Mutations in a minibinder against an alcohol dehydrogenase-like N-terminal domain

A protein surface that mixes strands, helices and loops poses a problem of compensation: polar groups that give up water on binding need new partners, while nonpolar side chains need close cover without crowding. Here the surface belonged to an alcohol dehydrogenase-like N-terminal domain-containing protein from Entotheonella, possibly one domain of it, and the binder had 69 residues. All structures and binding outcomes were computational predictions, and none was measured.

Target sequence: MALLALPEVMSAVRLHGPHDLRVEQVPTPGLPGPGQVLIRVAVTGICGSDLHTYKDARIGEVLVQQPLILGHEFGGVVEGAGPDAYDGHDQPLQPETRVAVDPAQPCHRCPMCEQGHPNLCRRLHFCGNYPDGGSLCQWMIMPARSCFPVPDSFSDDDVALLGTFGSGLTYP

Starting binder: QPVTIDFPEDFTDDDYALQLVPDGGNLRELDFDNGSSIVFTFDDKSRPIKAEYYDGDELVKTNTYEYEQ

The predicted pose of the binder on its target:
């Protein structure tokens, strides 16, 4: 398992309050569990919603009450895969696969999800929306089904934007 | 002694930035589509030691950071 010998800490960009964005060391994620992958982040896009969070330390009506890693438009390379890791196209997801990542994480088990409306999930998690940490860091654990393998010909800009669009193509 | 990031004051809701982490290493750089960027230097323990702020190709601010052993 030499490829999973990560450092105990990693760099991340965390918001501590309005206009208080810091580059600091945080614990590296552990090993991916069933249906999960560990992603080495290669690129993150920063957009207007990240700017609003940076300025206000607030997302809609929700105050950022603990340090929050920002970022939600991202891609990277799978460093490790847990058991039963299947990508957004329901194919086995292997280490060393380059992926675009959907930041939305519906539970897939609530009534909205089971009725085919995961966009209305009662327990939706979203990278970079308090309290869910985002992609401005070196490594992330994500559901394998949030990942969409991409060709080597895609630019990093393309990969950063595809995660959000990939989720739109996956939902009805 | 936190290493803080100051987004450019003219960065707006219509703007976009790209963070690059080359080869899975440390956060290297933030490139803003208004022509500014922030370039980071890290030590061998992955701690940021310098942030260089550019307006286009022009270096306009440098912050440096010191750490005890």
């Amino acid at each position: 398992m030499a490829l999973l010998a990560l450092p105990e800490v990693m760099s991340a960009v965390r918001l501590h309050g309005p206009h208080d964005l810091r580059v600091e060391q945080v614990p590296t994620p552990g090993l991916p569990g069933p249906g999960q992958v560990l992603i080495r982040v290669a690129v993150t896009g920063i957009c207007g919603s990240d700017l609003h969070t940076y300025k206000d330390a607030r997302i809609g009506e929700v105050l950022v009450q603990q340090p929050l890693i920002l970022g939600h438009e991202f891609g990277g390379v799978v460093e490790g895969a847990g058991p039963d890791a299947y990508d957004g196209h329901d194919q086995p997801l292997q280490p060393e696969t380059r992926v675009a990542v959907d930041p939305a994480q519906p539970c897939h088990r609530c009534p909205m999800c089971e009725q085919g409306h995961p966009n209305l999930c009662r327990r939706l998690h979203f990278c970079g929306n308090y309290p869910d940490g985002g992609s401005l860091c070196q490594w992330m654990i994500m559901p394998a089904r949030s990942c969409f393998p991409v060709p080597d010909s895609f630019s990093d800009d393309d990969v950063a934007l595809l995660g959000t669009f990939g989720s739109g193509l996956t939902y009805p | 002694q936190p290493v803080t990031i100051d987004f450019p004051e003219d960065f707006t809701d219509d703007d976009y930035a790209l963070q690059l982490v080359p080869d899975g290493g440390n956060l290297r750089e933030l490139d803003f589509d208004n022509g500014s960027s922030i370039v980071f230097t890290f030590d061998d323990k992955s701690r940021p030691i310098k942030a260089e702020y550019y307006d286009g190709d022009e270096l306009v601010k440098t912050n440096t950071y010191e750490y005890e052993q």

Each mutant was made from, and compared with, the best design so far, called the reference. Mutations always refer to the binder. The first reference was the starting binder, which had no reliable predicted placement on the target.

A17S added a hydroxyl in the binder's second strand, where the alanine had no assignable contacts. The mutant ranked worse. It also lacked a dependable pose, leaving the cause unclear.

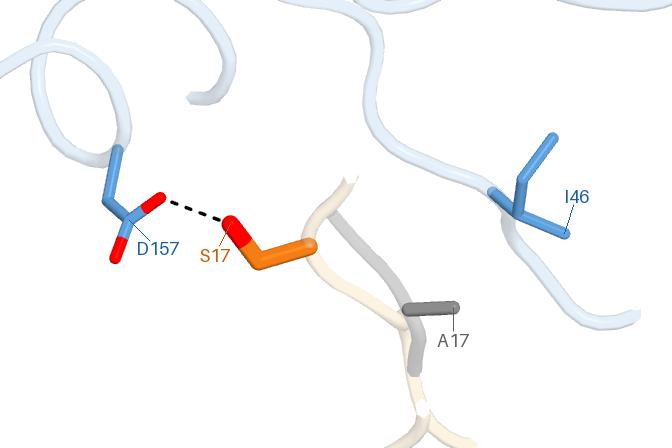
A17S with target I46 and D157; in close-ups the old side chain is gray, the new one orange and target residues blue. These views use one predicted model apiece and draw its polar contacts as dashes; some don't hold up in repeat predictions, and the text doesn't count them.

P48V replaced a loop proline, likewise without known partners, with valine. The ranking was essentially unchanged, and proline stayed. Freeing the backbone from the ring did not settle the binder on the target.

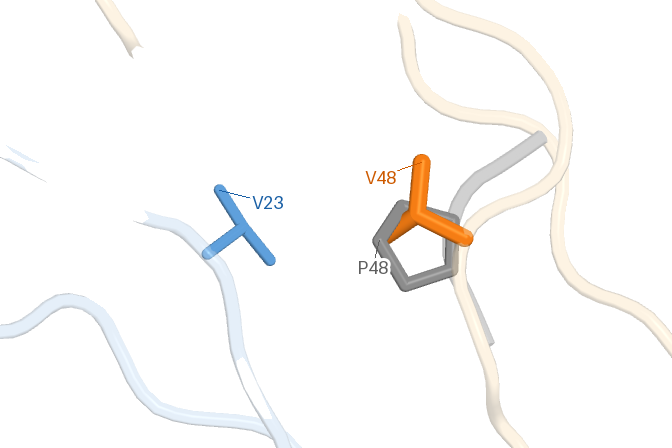
P48V with target V23.

F7Y added a hydroxyl to a loop phenylalanine whose contacts were also undefined. The predicted effect was negative. Placement remained uncertain, so no interaction could be blamed.

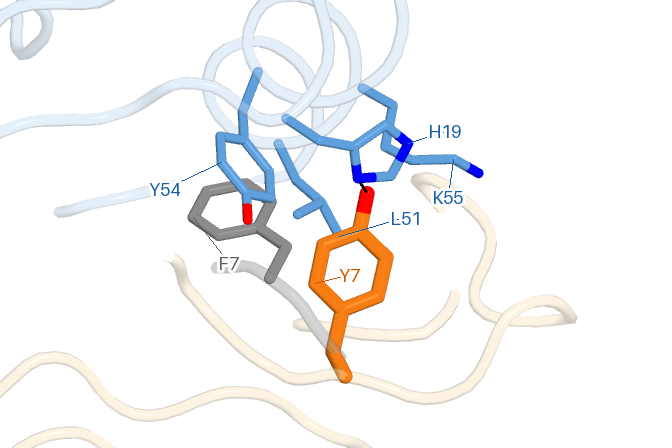
F7Y with target H19, L51, Y54 and K55, the old binder laid onto the new pose.

F7Y was then paired with A17V, still without contacts to go on at either position. This mutant came out behind in the prediction. It too had no credible pose, and the valine's own effect could not be separated.

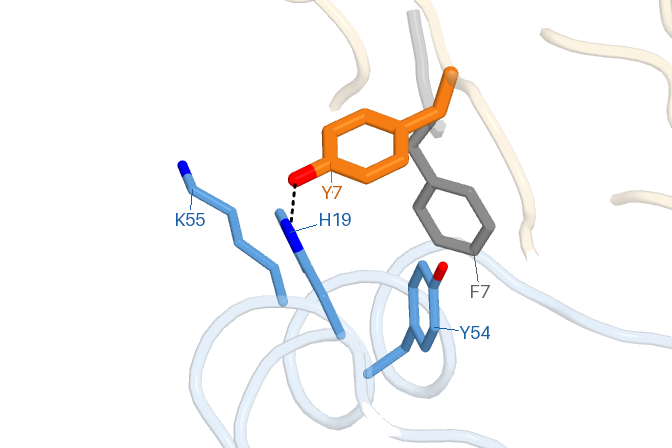
F7Y from the double mutant with target H19, Y54 and K55, the old binder laid onto the new pose.

V21R and S46N changed a second-strand valine and a loop serine, neither with established partners. The pair ranked better and became the reference. A defined pose appeared: R21 paired its backbone with target A42, hydrogen-bonded to target S11 and the C137 backbone, and lay against target C137 and Q138. N46 bonded to target Q138 and, through its backbone, to target Q25. These polar links plausibly fixed the binder's orientation, though neither mutation was tested alone.

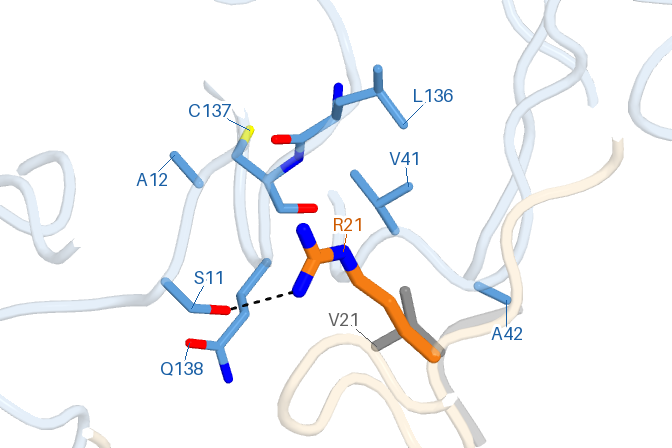
V21R with target S11, A12, V41, A42, L136, C137 and Q138.

D13N removed the charge from a loop aspartate that rested against target H52 and hydrogen-bonded to it. The mutant ranked worse. The pose became unreliable, perhaps because a carboxylate is a stronger partner for histidine than a neutral amide.

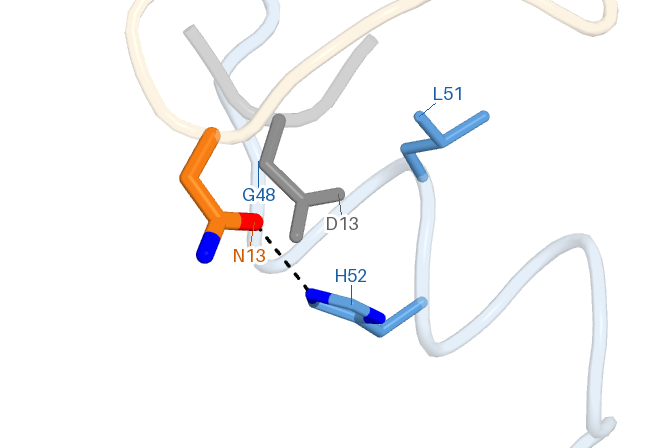
D13N with target G48, L51 and H52.

A17I enlarged an alanine that now touched target I46 and shared a backbone hydrogen bond with it. The predicted effect was negative, and the defined pose disappeared. Isoleucine may have crowded the paired strands. Together with the serine and valine mutants, this suggested a preference for a small, nonpolar side chain.

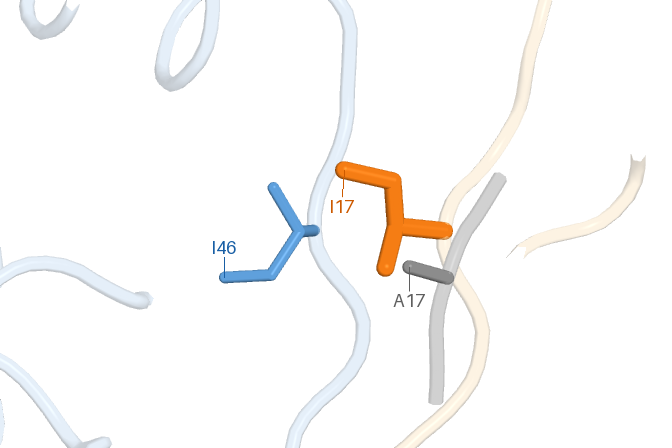
A17I with target I46.

Y16F and L27F were introduced together. Loop residue Y16 had lain against target G45, I46 and L161, while third-strand L27 only grazed target S11, V13 and V23. The mutant came out far behind in the prediction and could no longer be placed with confidence. The missing hydroxyl, the added bulk at position 27, or both could have been responsible.

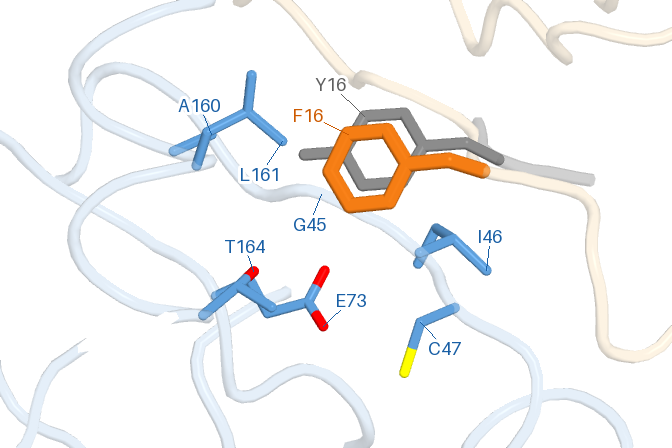
Y16F with target G45, I46, C47, E73, A160, L161 and T164.

P22N replaced a second-strand proline that made no persistent target contact. It ranked better and was carried forward. N22 had no persistent contact either, but binder L20 gained packing against target V43 and D156. Binder Q19 lost packing and a hydrogen bond with target T44, and binder F42 left target V23. Proline lacks a backbone NH and fits strands poorly, so its removal may have let the strand settle.

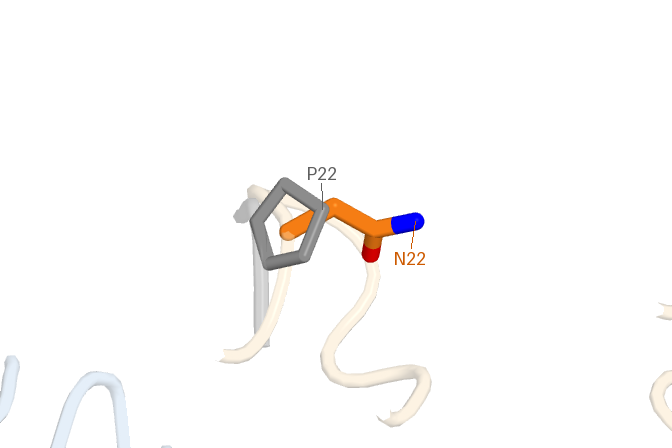
P22N, with no target residue near enough to draw.

Q19H and R21T altered the same strand. Q19 had paired with the target T44 backbone and touched target L136; R21 had paired with target A42, packed against target A42, C137 and Q138, and bonded to the C137 backbone. The predicted effect was negative. Both backbone pairings survived, H19 added packing on target T44, and T21 bonded to the target V41 and A42 backbones. However, the shorter threonine no longer reached target C137 or Q138, and binder L20 lost target V43. These losses may have outweighed the gains, which included bonds from binder N26 to target Q138 and binder N46 to target S11.

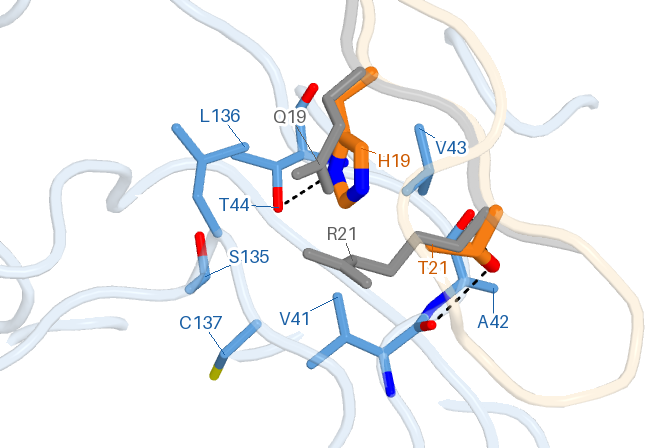
R21T and Q19H with target V41, A42, V43, T44, S135, L136 and C137.

F7H and L18K made two nonpolar positions polar. F7 had nestled among target L21, I46, L51 and Y54, and L18 had touched target V43. The mutant ranked far worse, with no trustworthy pose. Burying polar groups against these largely hydrophobic partners was probably costly. That agreed with F7Y, although the blame could not be divided here.

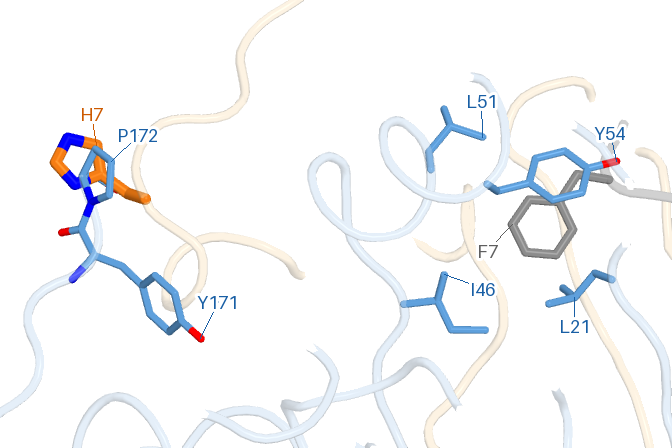
F7H with target L21, I46, L51, Y54, Y171 and P172, the mutant laid onto the earlier design's pose.

L30F enlarged a third-strand leucine that just brushed target I46. It came out ahead in the prediction and became the reference. F30 packed properly against that isoleucine, suggesting that the ring filled a gap. Meanwhile binder F7 lost contact with target L51, and binder L18 with target V43.

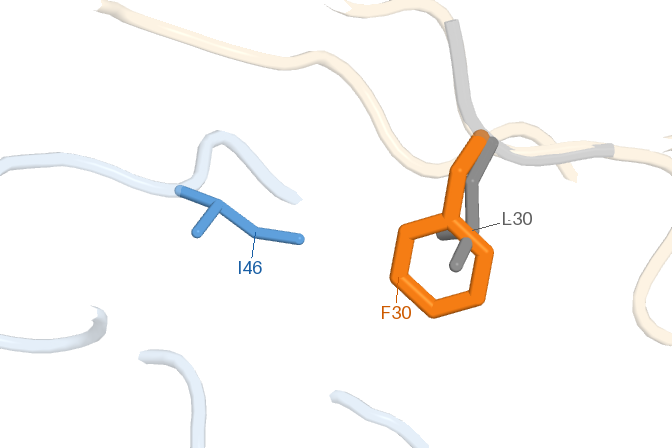
L30F with target I46.

L18G and Q19Y changed adjacent strand residues. L18 had leaned on target D157, and Q19 still paired with target T44 and touched target L136. The predicted effect was positive, and both mutations were kept. G18 formed a backbone bond with target I46, while Y19 left its old partners to cover target V43, G45, D157 and A160. Binder F7 and A17 gained packing on target L51, and binder E9 bonded to target H19, although binder I5, Y16 and L20 lost contact with target V13, I46 and V43, respectively. Glycine's flexibility may have let the strand shift register and seat the tyrosine, but neither mutation was isolated.

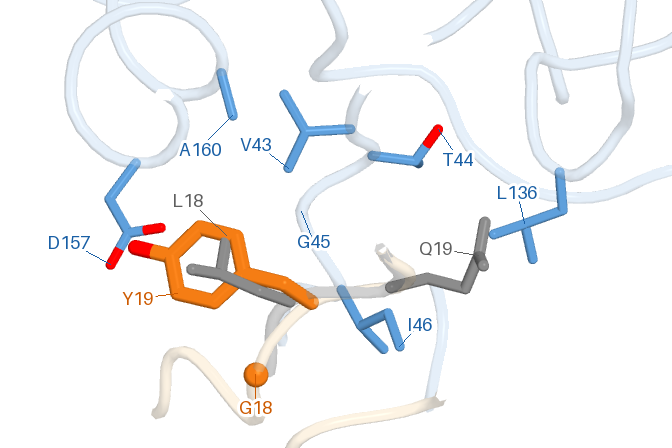
Q19Y and L18G with target V43, T44, G45, I46, L136, D157 and A160.

D13E lengthened an aspartate that by now only skimmed target G48 and H52. The ranking was about level, so aspartate remained. E13 packed against target H52 and hydrogen-bonded to it, without a net predicted gain. Set beside D13N, this suggested that charge mattered more than reach.

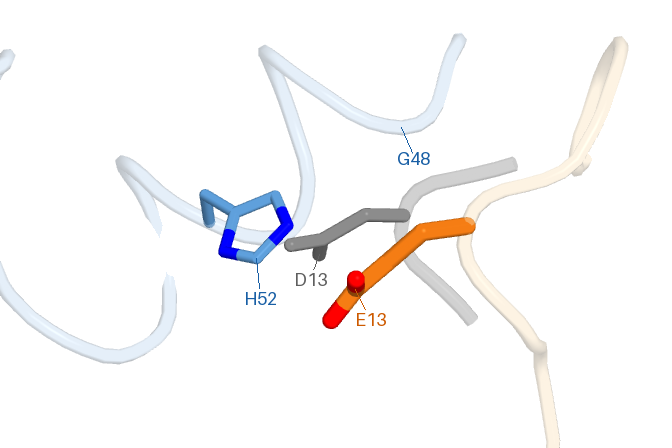
D13E with target G48 and H52.

A51I enlarged a fifth-strand alanine with no lasting target contact. The mutant ranked better and became the reference. I51 also stayed clear of the target, but binder F30 gained target L136, and binder F42 regained target V23 as binder V3 lost packing there. The effect was presumably indirect, perhaps through firmer packing within the binder.

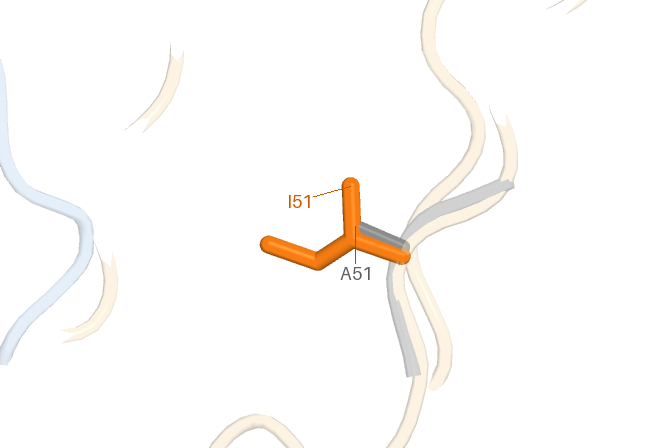
A51I, with no target residue near enough to draw.

D13E was next combined with L20F. D13 had lightly touched target G48, S49 and H52, while L20 now paired with the target T44 backbone and packed on target L136. The predicted effect was neutral, and neither mutation was retained. E13 rested on target H52, and F20 reproduced leucine's contacts, so its ring apparently added little. Binder A17 gained target C47 and binder F40 gained target V13, while binder F30 lost V13 and binder G25 lost its bond to target Q138.

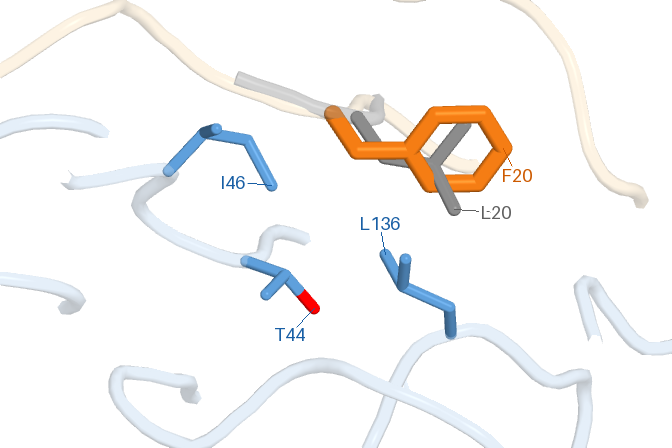
L20F with target T44, I46 and L136.

The best design carried L18G, Q19Y, V21R, P22N, L30F, S46N and A51I. It ranked far better than the start and had a confidently predicted interface.

Final binder: QPVTIDFPEDFTDDDYAGYLRNDGGNLREFDFDNGSSIVFTFDDKNRPIKIEYYDGDELVKTNTYEYEQ

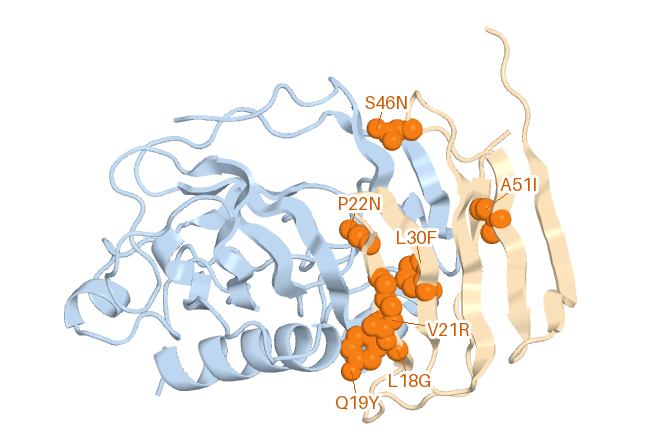
The final complex, with the target pale blue, the binder pale orange and side chains that differ from the start as orange spheres.

The predictions favored a binder that paired with the target's strand backbones. In the final model, binder A17 and G18 bonded to target I46, L20 to target T44, and N22 to target A42, while binder V3 and I5 paired with target V23 and L21. The main pairing strand did best with alanine at 17, glycine followed by tyrosine at 18 and 19, and asparagine in place of proline at 22.

Around this framework, the models favored nonpolar rings at binder position 7, against target L21, L51 and Y54, and at 30, against target V13, I46 and L136, with isoleucine at 51 away from the interface. Polar contacts came from binder Y16, bonded to target E73; R21, now in a salt bridge with target D157; and N46, whose backbone bonded to target S11 and Q25. Either acid suited position 13. The predictions argued against added polarity at 7, a larger residue at 17 and loss of charge at 13 and, on evidence from paired mutations only, against lysine at 18, threonine at 21 and phenylalanine at 16 and 27.